# Designing a minibinder against a Pseudomonas Rap1a immunity protein domain

The most distinctive residue of this site is an aspartate. It sits partway along a target helix that is otherwise mostly small or greasy, with glycines, alanines and valines on either side and a glutamate close by. A binder has to cover the greasy surface and also find something to do with that negative charge.

The target is the Rap1a immunity protein domain-containing protein from Pseudomonas, and the binder is a 66-residue minibinder that presents two helices to it. All structures and binding outcomes here are computed predictions, and only experiments could confirm them.

Target sequence: MKAWIGATAIIGTLASGSAMALDGNGLLSSCQTTIKYSEGDKNVSAFDVGQCTGMVDGVEGAILVLNDSVTSNMKTCYPVAGTTNIQKARIVVKYLQEHPDQLHLPASMLTVIAYMGAFPCKK

Starting binder sequence: DKLIIKVYFSFKNAFLNYYYFYLEDIEEKKKGGEDEDEIEKEEEQLRQMMFQFYIEFVQVVSFFLQ

Modelled complex:
Amino acid sequence: MKAWIGATAIIGTLASGSAMALDGNGLLSSCQTTIKYSEGDKNVSAFDVGQCTGMVDGVEGAILVLNDSVTSNMKTCYPVAGTTNIQKARIVVKYLQEHPDQLHLPASMLTVIAYMGAFPCKK
Amino acid sequence: DKLIIKVYFSFKNAFLNYYYFYLEDIEEKKKGGEDEDEIEKEEEQLRQMMFQFYIEFVQVVSFFLQ
Repeated sequence: MKAWIGATAIIGTLASGSAMALDGNGLLSSCQTTIKYSEGDKNVSAFDVGQCTGMVDGVEGAILVLNDSVTSNMKTCYPVAGTTNIQKARIVVKYLQEHPDQLHLPASMLTVIAYMGAFPCKK
Repeated sequence: DKLIIKVYFSFKNAFLNYYYFYLEDIEEKKKGGEDEDEIEKEEEQLRQMMFQFYIEFVQVVSFFLQ
């Protein structure tokens, strides 16, 4: 099953433009779409909503797994009560809108940074 | 190793499960008059999502392990 993914990882070089990975511009767009979806607009792309939701949830999951293994300046301290994916999307959108000079950077990296800023660990 | 495997599956499940969930919810079926075009589009988006989660997983791991 996993081997299929590797085999079909067909050198997606057909779209060999610059963007192999999502950047901040794409993440901003997909998460704005996701917020519209959460507000009742079903005329949206499942790919965009899945992309944003996957990013905000996947990055949070990675941080939760890695948080005790990273240096203190790279830790994120999420609220004990938890957060919704829509709340996380809004946090990311706010960060991206506040930092247009960073939008060319990888989306996952910007998401990590947005979380560290939104949920700092007390010193 | 064990932590990185957990991260891999977290990313995989997040991206693929959310894509499938929203695909069903957004009602692709009600608009799907053009069955062949819709199937081809969904297959392309699935391939793109499979690529996307792997790329994002690698980038997050690299960020934390550098």

The aspartate is D57 of the target, and the glutamate is E60. In the starting model, binder helix 1 runs along the target helix that carries them, with V7, F11, A14, F15 and Y18 all in contact. Helix 2 adds E56 and Q59 near target S108, and F63 and F64 in a greasy patch around target M74 and V112. Each variant below is made on the template, meaning the best design so far.

## 1. Y18G

This mutation replaces a large aromatic side chain in the middle of helix 1 with a bare hydrogen. Y18 packs on target T53 and D57 and hydrogen-bonds to target N85.

Y18G vs. the template: predicted to be much stronger, so it becomes the new template. G18 now only grazes G50, T53 and G54, and the binder's pose shifts. Binder S10 gains a hydrogen bond to the backbone of target G61, and binder N17 gains one to D57. Losing the tyrosine's bulk probably lets the helix settle differently, which would outweigh the lost contacts.

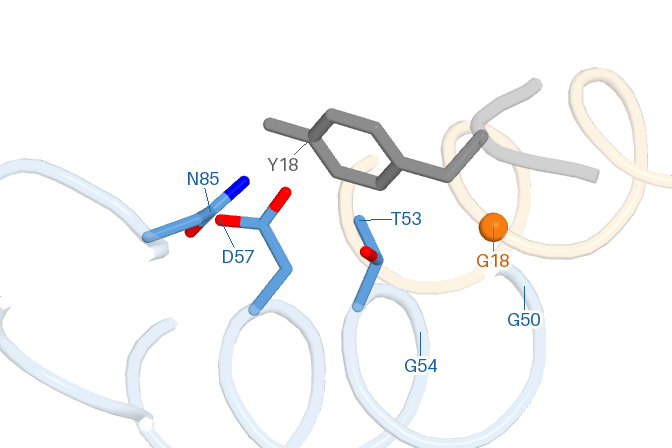
Close-up of Y18G, with the old side chain in gray, the new one in orange and target residues G50, T53, G54, D57 and N85 in blue. Here and below, any dashes link polar atoms that lie close in one sampled model; the text counts only contacts that most of the models share.

## 2. K6W

K6 lies near the start of helix 1, where its charged chain makes only light contact with target V65. The mutation puts the largest aromatic side chain in its place.

Predicted affinity class for K6W: badly compromised. The template stays as it was. W6 does pack on V65, as a greasy ring might be expected to, but binder F11 loses its contact with target A62. The likely reason is size: the bulky ring seems to gain one contact at its neighbor's expense.

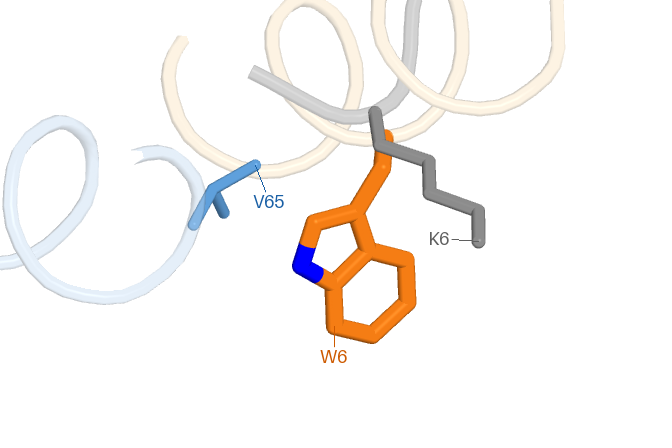
Close-up of K6W beside target residue V65.

## 3. L65F

L65 is the second-to-last residue of the binder, at the end of helix 2, and has no steady contact with the target. The mutation exchanges a branched aliphatic side chain for an aromatic one.

Carrying L65F, the binder is predicted to form a stronger interaction with the target than the template does, and the mutation is carried forward. F65 packs on target L66, while binder F53 gives up its contacts with target Q51 and G54. A larger greasy side chain reaching a greasy target residue is a plausible reason for the gain.

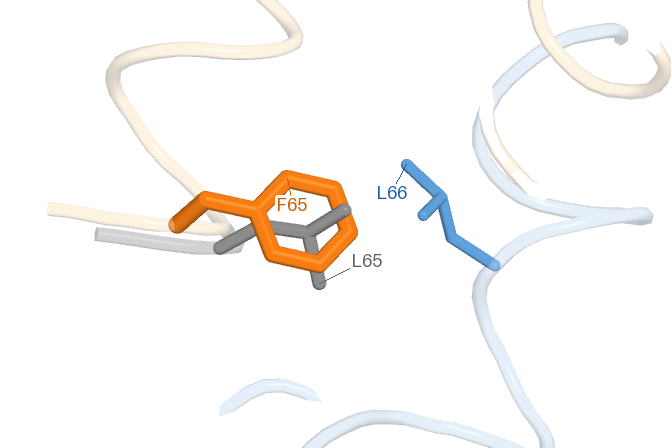
Close-up of L65F beside target residue L66.

## 4. A14N and Y22F

Two mutations on helix 1 come together here. A14 packs on target D57, and A14N gives it a polar amide. Y22 packs on target A46 and F47, and Y22F removes only its hydroxyl.

The A14N, Y22F variant of the binder is predicted to keep its affinity, roughly level with the template, which is left unchanged. Both new residues touch the same target residues as before. Y22 makes no hydrogen bond to the target in the template, so its hydroxyl may matter little, but this pair cannot show what either mutation does alone.

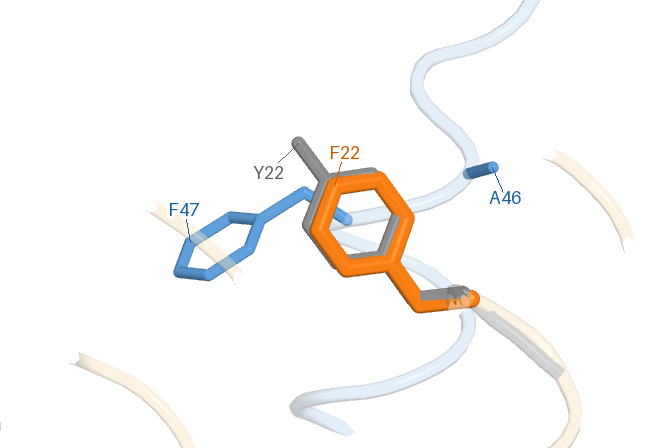
Close-up of Y22F beside target residues A46 and F47.

## 5. N17Q and F21M

N17, on helix 1, hydrogen-bonds to target D57, and N17Q lengthens that side chain while keeping its amide. F21, one turn further on, packs on target Y37, A46, V49 and G50. F21M trades its ring for a flexible chain.

N17Q with F21M vs. the template: predicted to be weaker, so the template stands. Q17 only brushes D57 and N85, without the hydrogen bond, and M21 packs on T53 alone. Binder L3 picks up target L66. The lost hydrogen bond and the lost greasy contacts could each contribute, and nothing here separates them.

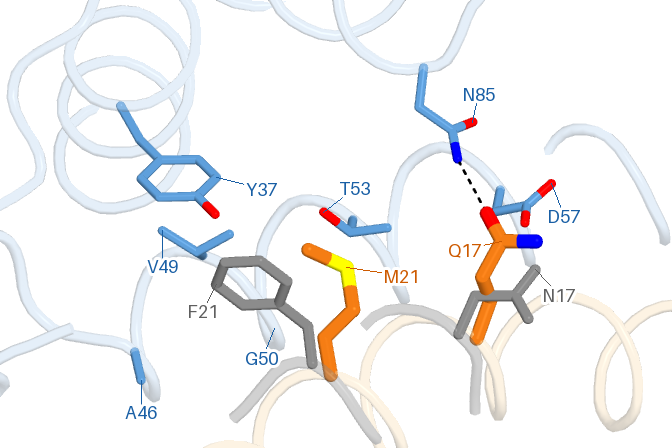
Close-up of F21M and N17Q beside target residues Y37, A46, V49, G50, T53, D57 and N85.

## 6. A14N

Here A14N is made without a partner. As before, A14 is a small residue packing on target D57.

Predicted affinity class for A14N: severely compromised, and the template does not change. N14 packs on D57 and G61, and the backbone of G18 gains a hydrogen bond to target T53. However, N17 loses its hydrogen bond to D57, and binder M49 loses target F47 and G50. Asparagine is polar but uncharged, so it may disturb the surroundings of D57 without offering a charge in return. Since the same mutation alongside Y22F comes out level, Y22F appears to offset the cost, though the contacts do not show how.

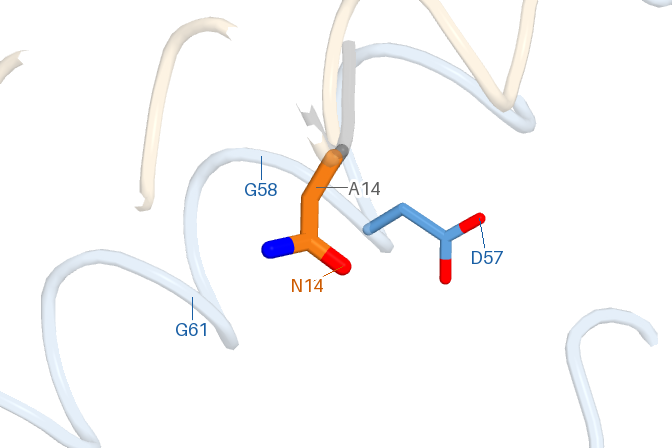
Close-up of A14N beside target residues D57, G58 and G61.

## 7. A14V and F53L

A14V adds a branched greasy side chain at the position facing target D57. F53L, on helix 2, swaps an aromatic for an aliphatic residue at a site with no steady target contact.

Carrying A14V and F53L, the binder is predicted to form a much weaker interaction with the target than the template does, and neither mutation is kept. The model does not place this variant reliably against the target, so there are no new contacts to compare. The cause remains open, as does each mutation's share of it.

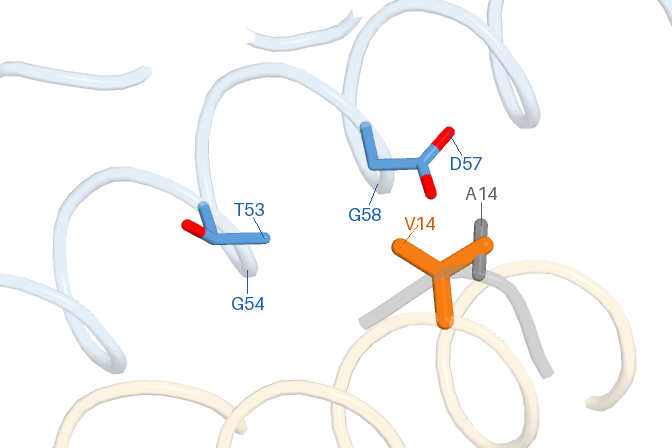
Close-up of A14V beside target residues T53, G54, D57 and G58.

## 8. F51E and E56F

Both mutations are on helix 2. F51 has no steady target contact, and F51E makes it acidic. E56 packs on target M55 and S108, and hydrogen-bonds to S108 and to the backbones of L22 and S108. E56F replaces that acid with a greasy ring.

The F51E, E56F variant of the binder is predicted to lose a great deal of affinity, and the template is retained. F56 packs on A21, L22 and M55 but cannot make the glutamate's hydrogen bonds, and E51 still touches nothing steadily. N17's hydrogen bond to D57 also disappears. The loss of polar bonding at position 56 is a reasonable suspect, although F51E may share the blame.

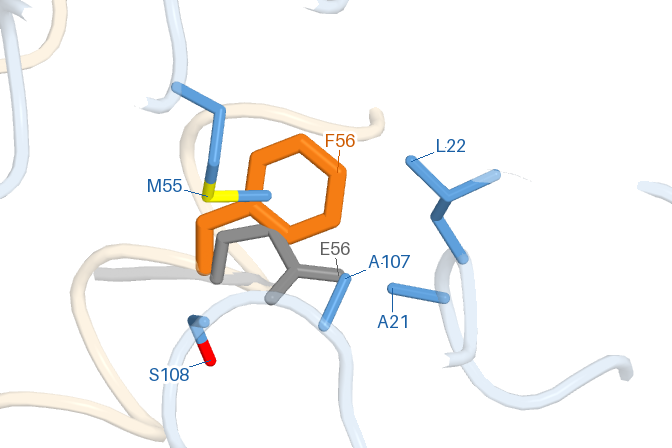
Close-up of E56F beside target residues A21, L22, M55, A107 and S108.

## 9. A14R and F21I

A14R puts a long, positively charged side chain where the small alanine packs on target D57. F21I replaces the aromatic ring, which packs on target Y37, A46, V49 and G50, with a compact branched residue.

A14R with F21I vs. the template: predicted to be stronger, and both mutations enter the new template. R14 packs on D57 and G61 and forms salt bridges with both D57 and E60. I21 packs on V49, G50 and T53, giving up Y37 and A46. Opposite charges attract, so the arginine offers a natural explanation, but F21I is never tested alone.

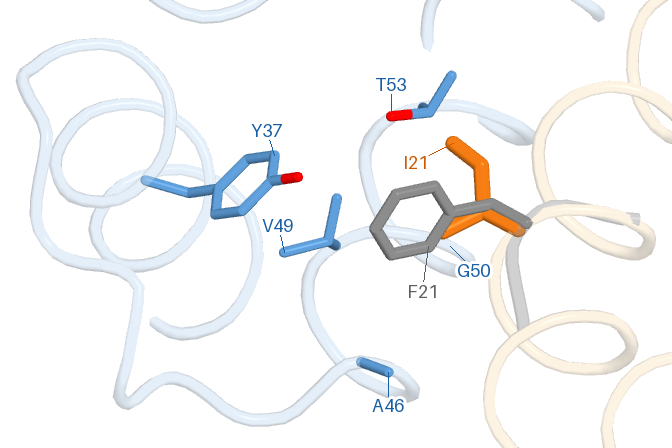
Close-up of F21I beside target residues Y37, A46, V49, G50 and T53.

## 10. V7A

V7 sits early in helix 1, packed on target A62, V65 and L66. The mutation trims it to a smaller greasy residue.

Predicted affinity class for V7A: essentially unaltered, and the template is kept. A7 still packs on V65 and L66 but no longer on A62. Binder L3 gains V65, and binder V60 gains S108 and V112, while M49 loses G50. These small gains nearby may make up for the smaller side chain.

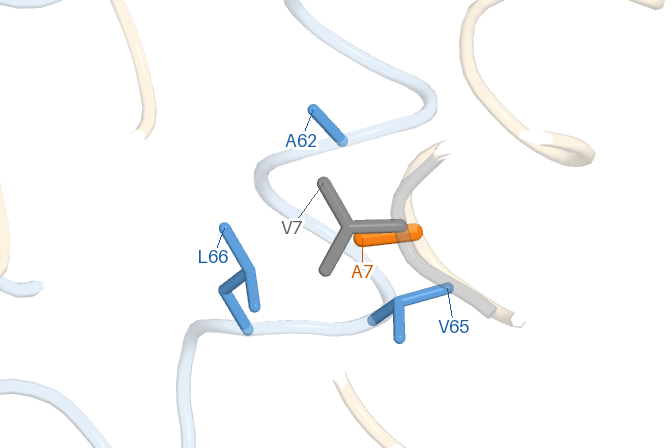
Close-up of V7A beside target residues A62, V65 and L66.

## 11. R14N

This mutation swaps the arginine now at position 14 for asparagine. R14 packs on target D57 and G61 and forms salt bridges with D57 and E60.

Carrying R14N, the binder is predicted to form a far weaker interaction with the target than the template does, so R14 remains. N14 still packs on D57 and G61, but both salt bridges are gone, and I21 loses V49, G50 and T53. The missing positive charge is the simplest explanation.

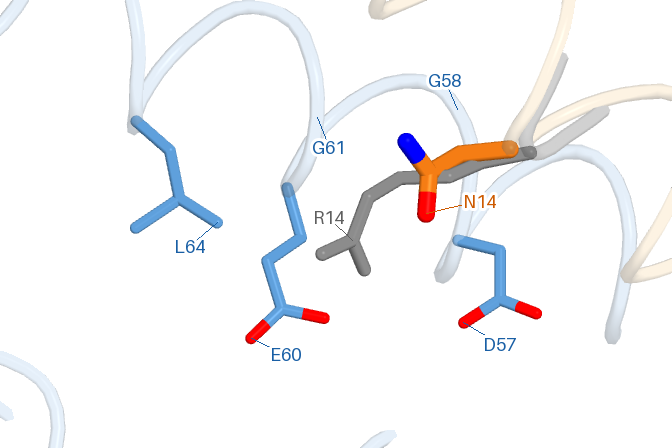
Close-up of R14N beside target residues D57, G58, E60, G61 and L64.

## 12. G18F

G18 lies mid-helix and only skims target G50, T53 and G54. The mutation returns an aromatic ring to this position, this time without a hydroxyl.

The G18F variant of the binder is predicted to lose affinity heavily, and G18 stays in the template. F18 packs on T53 and D57 and the pose shifts. Y22 gains Y37 and V49, but N17 loses its hydrogen bond to D57, and I21 loses V49 and G50. Together with Y18G, this suggests that a bulky ring at position 18 keeps the helix from its preferred placement.

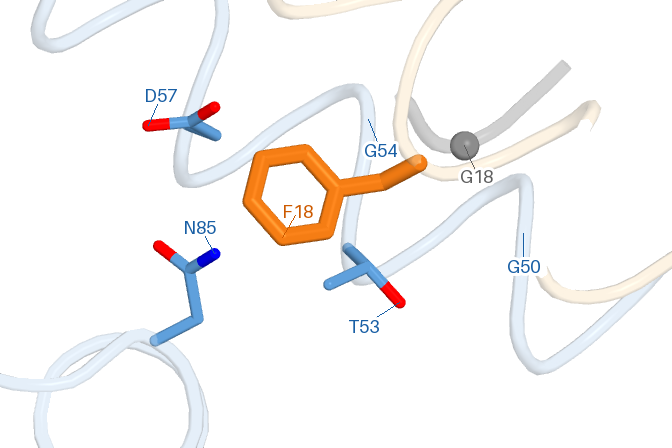
Close-up of G18F beside target residues G50, T53, G54, D57 and N85.

## 13. R14N and V60L

R14N again removes the arginine that packs on target D57 and G61 and is salt-bridged to D57 and E60. V60L, on helix 2, enlarges a residue that makes only slight contact with target V59, A62 and S108.

R14N with V60L vs. the template: predicted to be about equivalent, and the template is unchanged. N14 packs on D57 only, while L60 packs firmly on V59, A62 and S108. Because R14N alone is so costly, V60L seems to compensate, perhaps through its larger greasy surface.

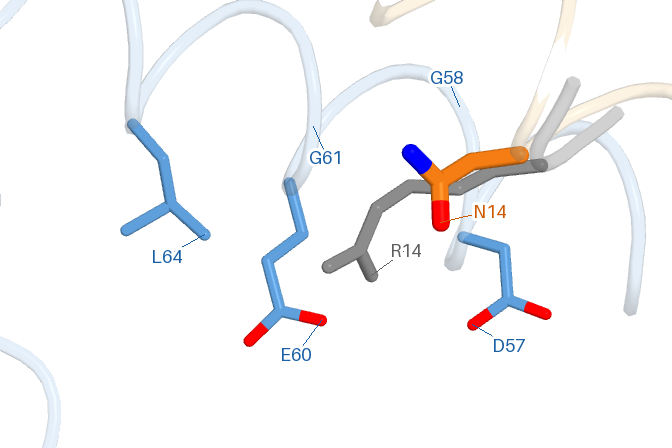
Close-up of R14N beside target residues D57, G58, E60, G61 and L64.

## 14. F64K

F64, near the end of helix 2, packs on target I63, L66, V70, M74 and V112. The mutation replaces its ring with a long, charged chain.

Predicted affinity class for F64K: strongly compromised, so F64 is retained. K64 packs only on V70 and M74. Elsewhere, N17 loses its hydrogen bond to D57, and I21 trades V49 and G50 for Y37. A positive charge is a poor match for such a greasy patch, which probably accounts for much of the loss.

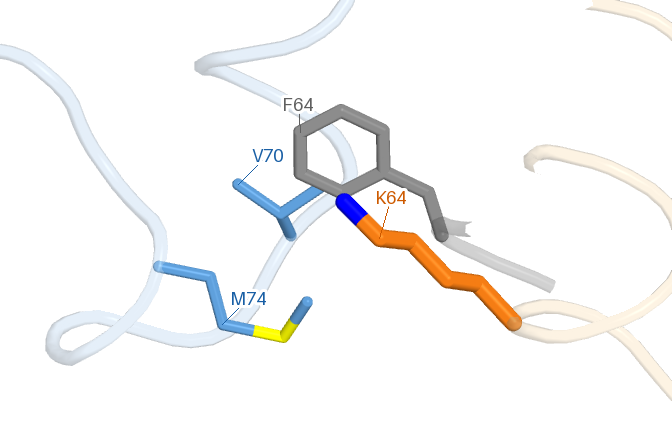
Close-up of F64K beside target residues V70 and M74, with the old binder laid onto the new pose.

## 15. I4V

I4 is near the start of helix 1 and has no steady target contact. The mutation shortens it slightly and keeps it greasy and branched.

Carrying I4V, the binder is predicted to form an interaction with the target that matches the template's, and the template carries on unchanged. V4 makes no steady contact either. Binder I55 gains target A21, and F64 loses I63. So mild a change, away from the target, would be expected to matter little.

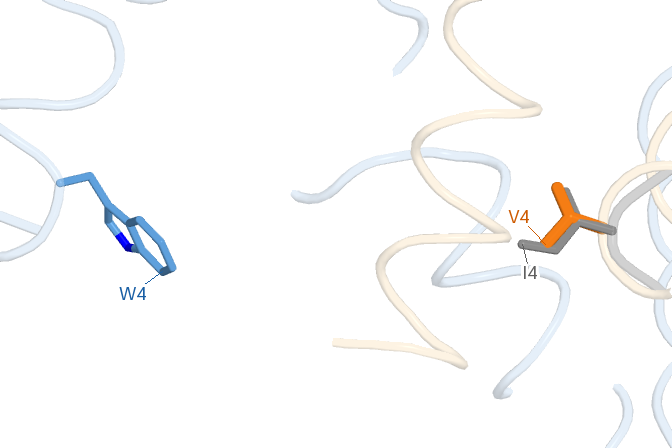
Close-up of I4V beside target residue W4.

## 16. V61T

V61, on helix 2, has no steady target contact. The mutation keeps its size and branching but makes it partly polar.

The V61T variant of the binder is predicted to lose much of its affinity, and the template stands. T61 does not touch the target steadily, yet the pose shifts: N17 loses its hydrogen bond to D57, and I21 loses G50 and T53. Direct contacts do not explain this. The added polarity may upset packing within the binder itself.

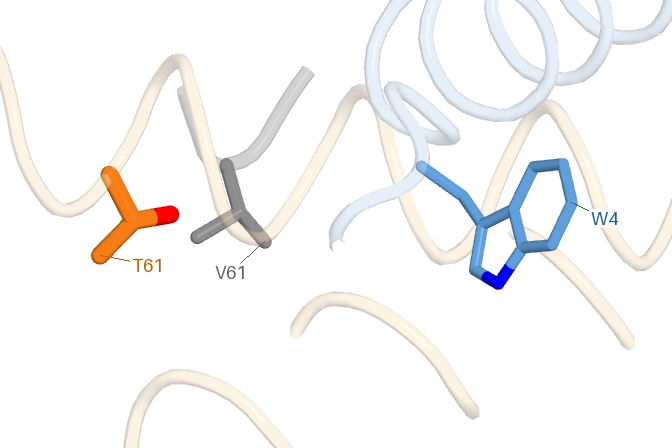
Close-up of V61T beside target residue W4.

## The final design

The best design overall is the template from variant 9, carrying Y18G, L65F, A14R and F21I. It is predicted to bind far more strongly than the starting design, and its modelled interface is confident.

Final binder sequence: DKLIIKVYFSFKNRFLNGYYIYLEDIEEKKKGGEDEDEIEKEEEQLRQMMFQFYIEFVQVVSFFFQ

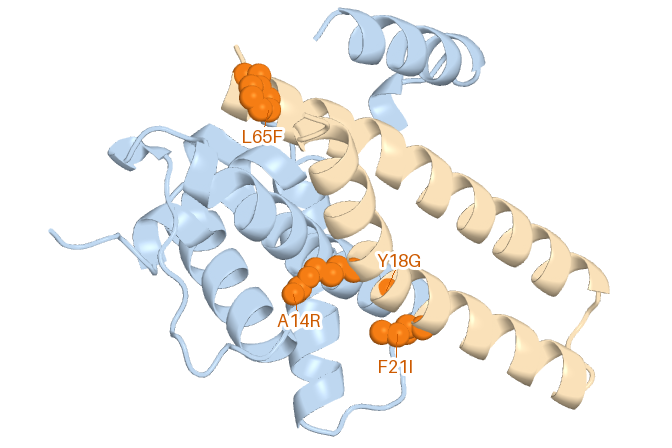
The whole final complex, with the target in pale blue, the binder in pale orange and the side chains that differ from the start as orange spheres.

## What this target wants from a binder

The predictions favor a positive charge at binder position 14, facing target D57 and E60. Arginine there does well, though it arrives with F21I. Asparagine alone is costly whether it replaces alanine or arginine, and comes out level only beside Y22F or V60L.

Position 18 favors glycine, and both aromatics tried there do worse. Next to it, N17 is worth keeping for its hydrogen bond to D57, a contact missing from several weak variants. Position 21 accepts isoleucine, while the one methionine variant is weaker but also changes N17.

On helix 2, the predictions favor aromatic rings at positions 64 and 65, against the greasy patch that includes target L66, and a lysine at 64 is to be avoided. E56 looks valuable for its hydrogen bonds around target S108, although its only test is shared with F51E.

Some positions are forgiving: V7 can shrink to alanine and I4 to valine. Others are not, even with little or no target contact, as K6W and V61T show. More contact at one position does not ensure stronger predicted binding, so the whole pose needs checking after every mutation.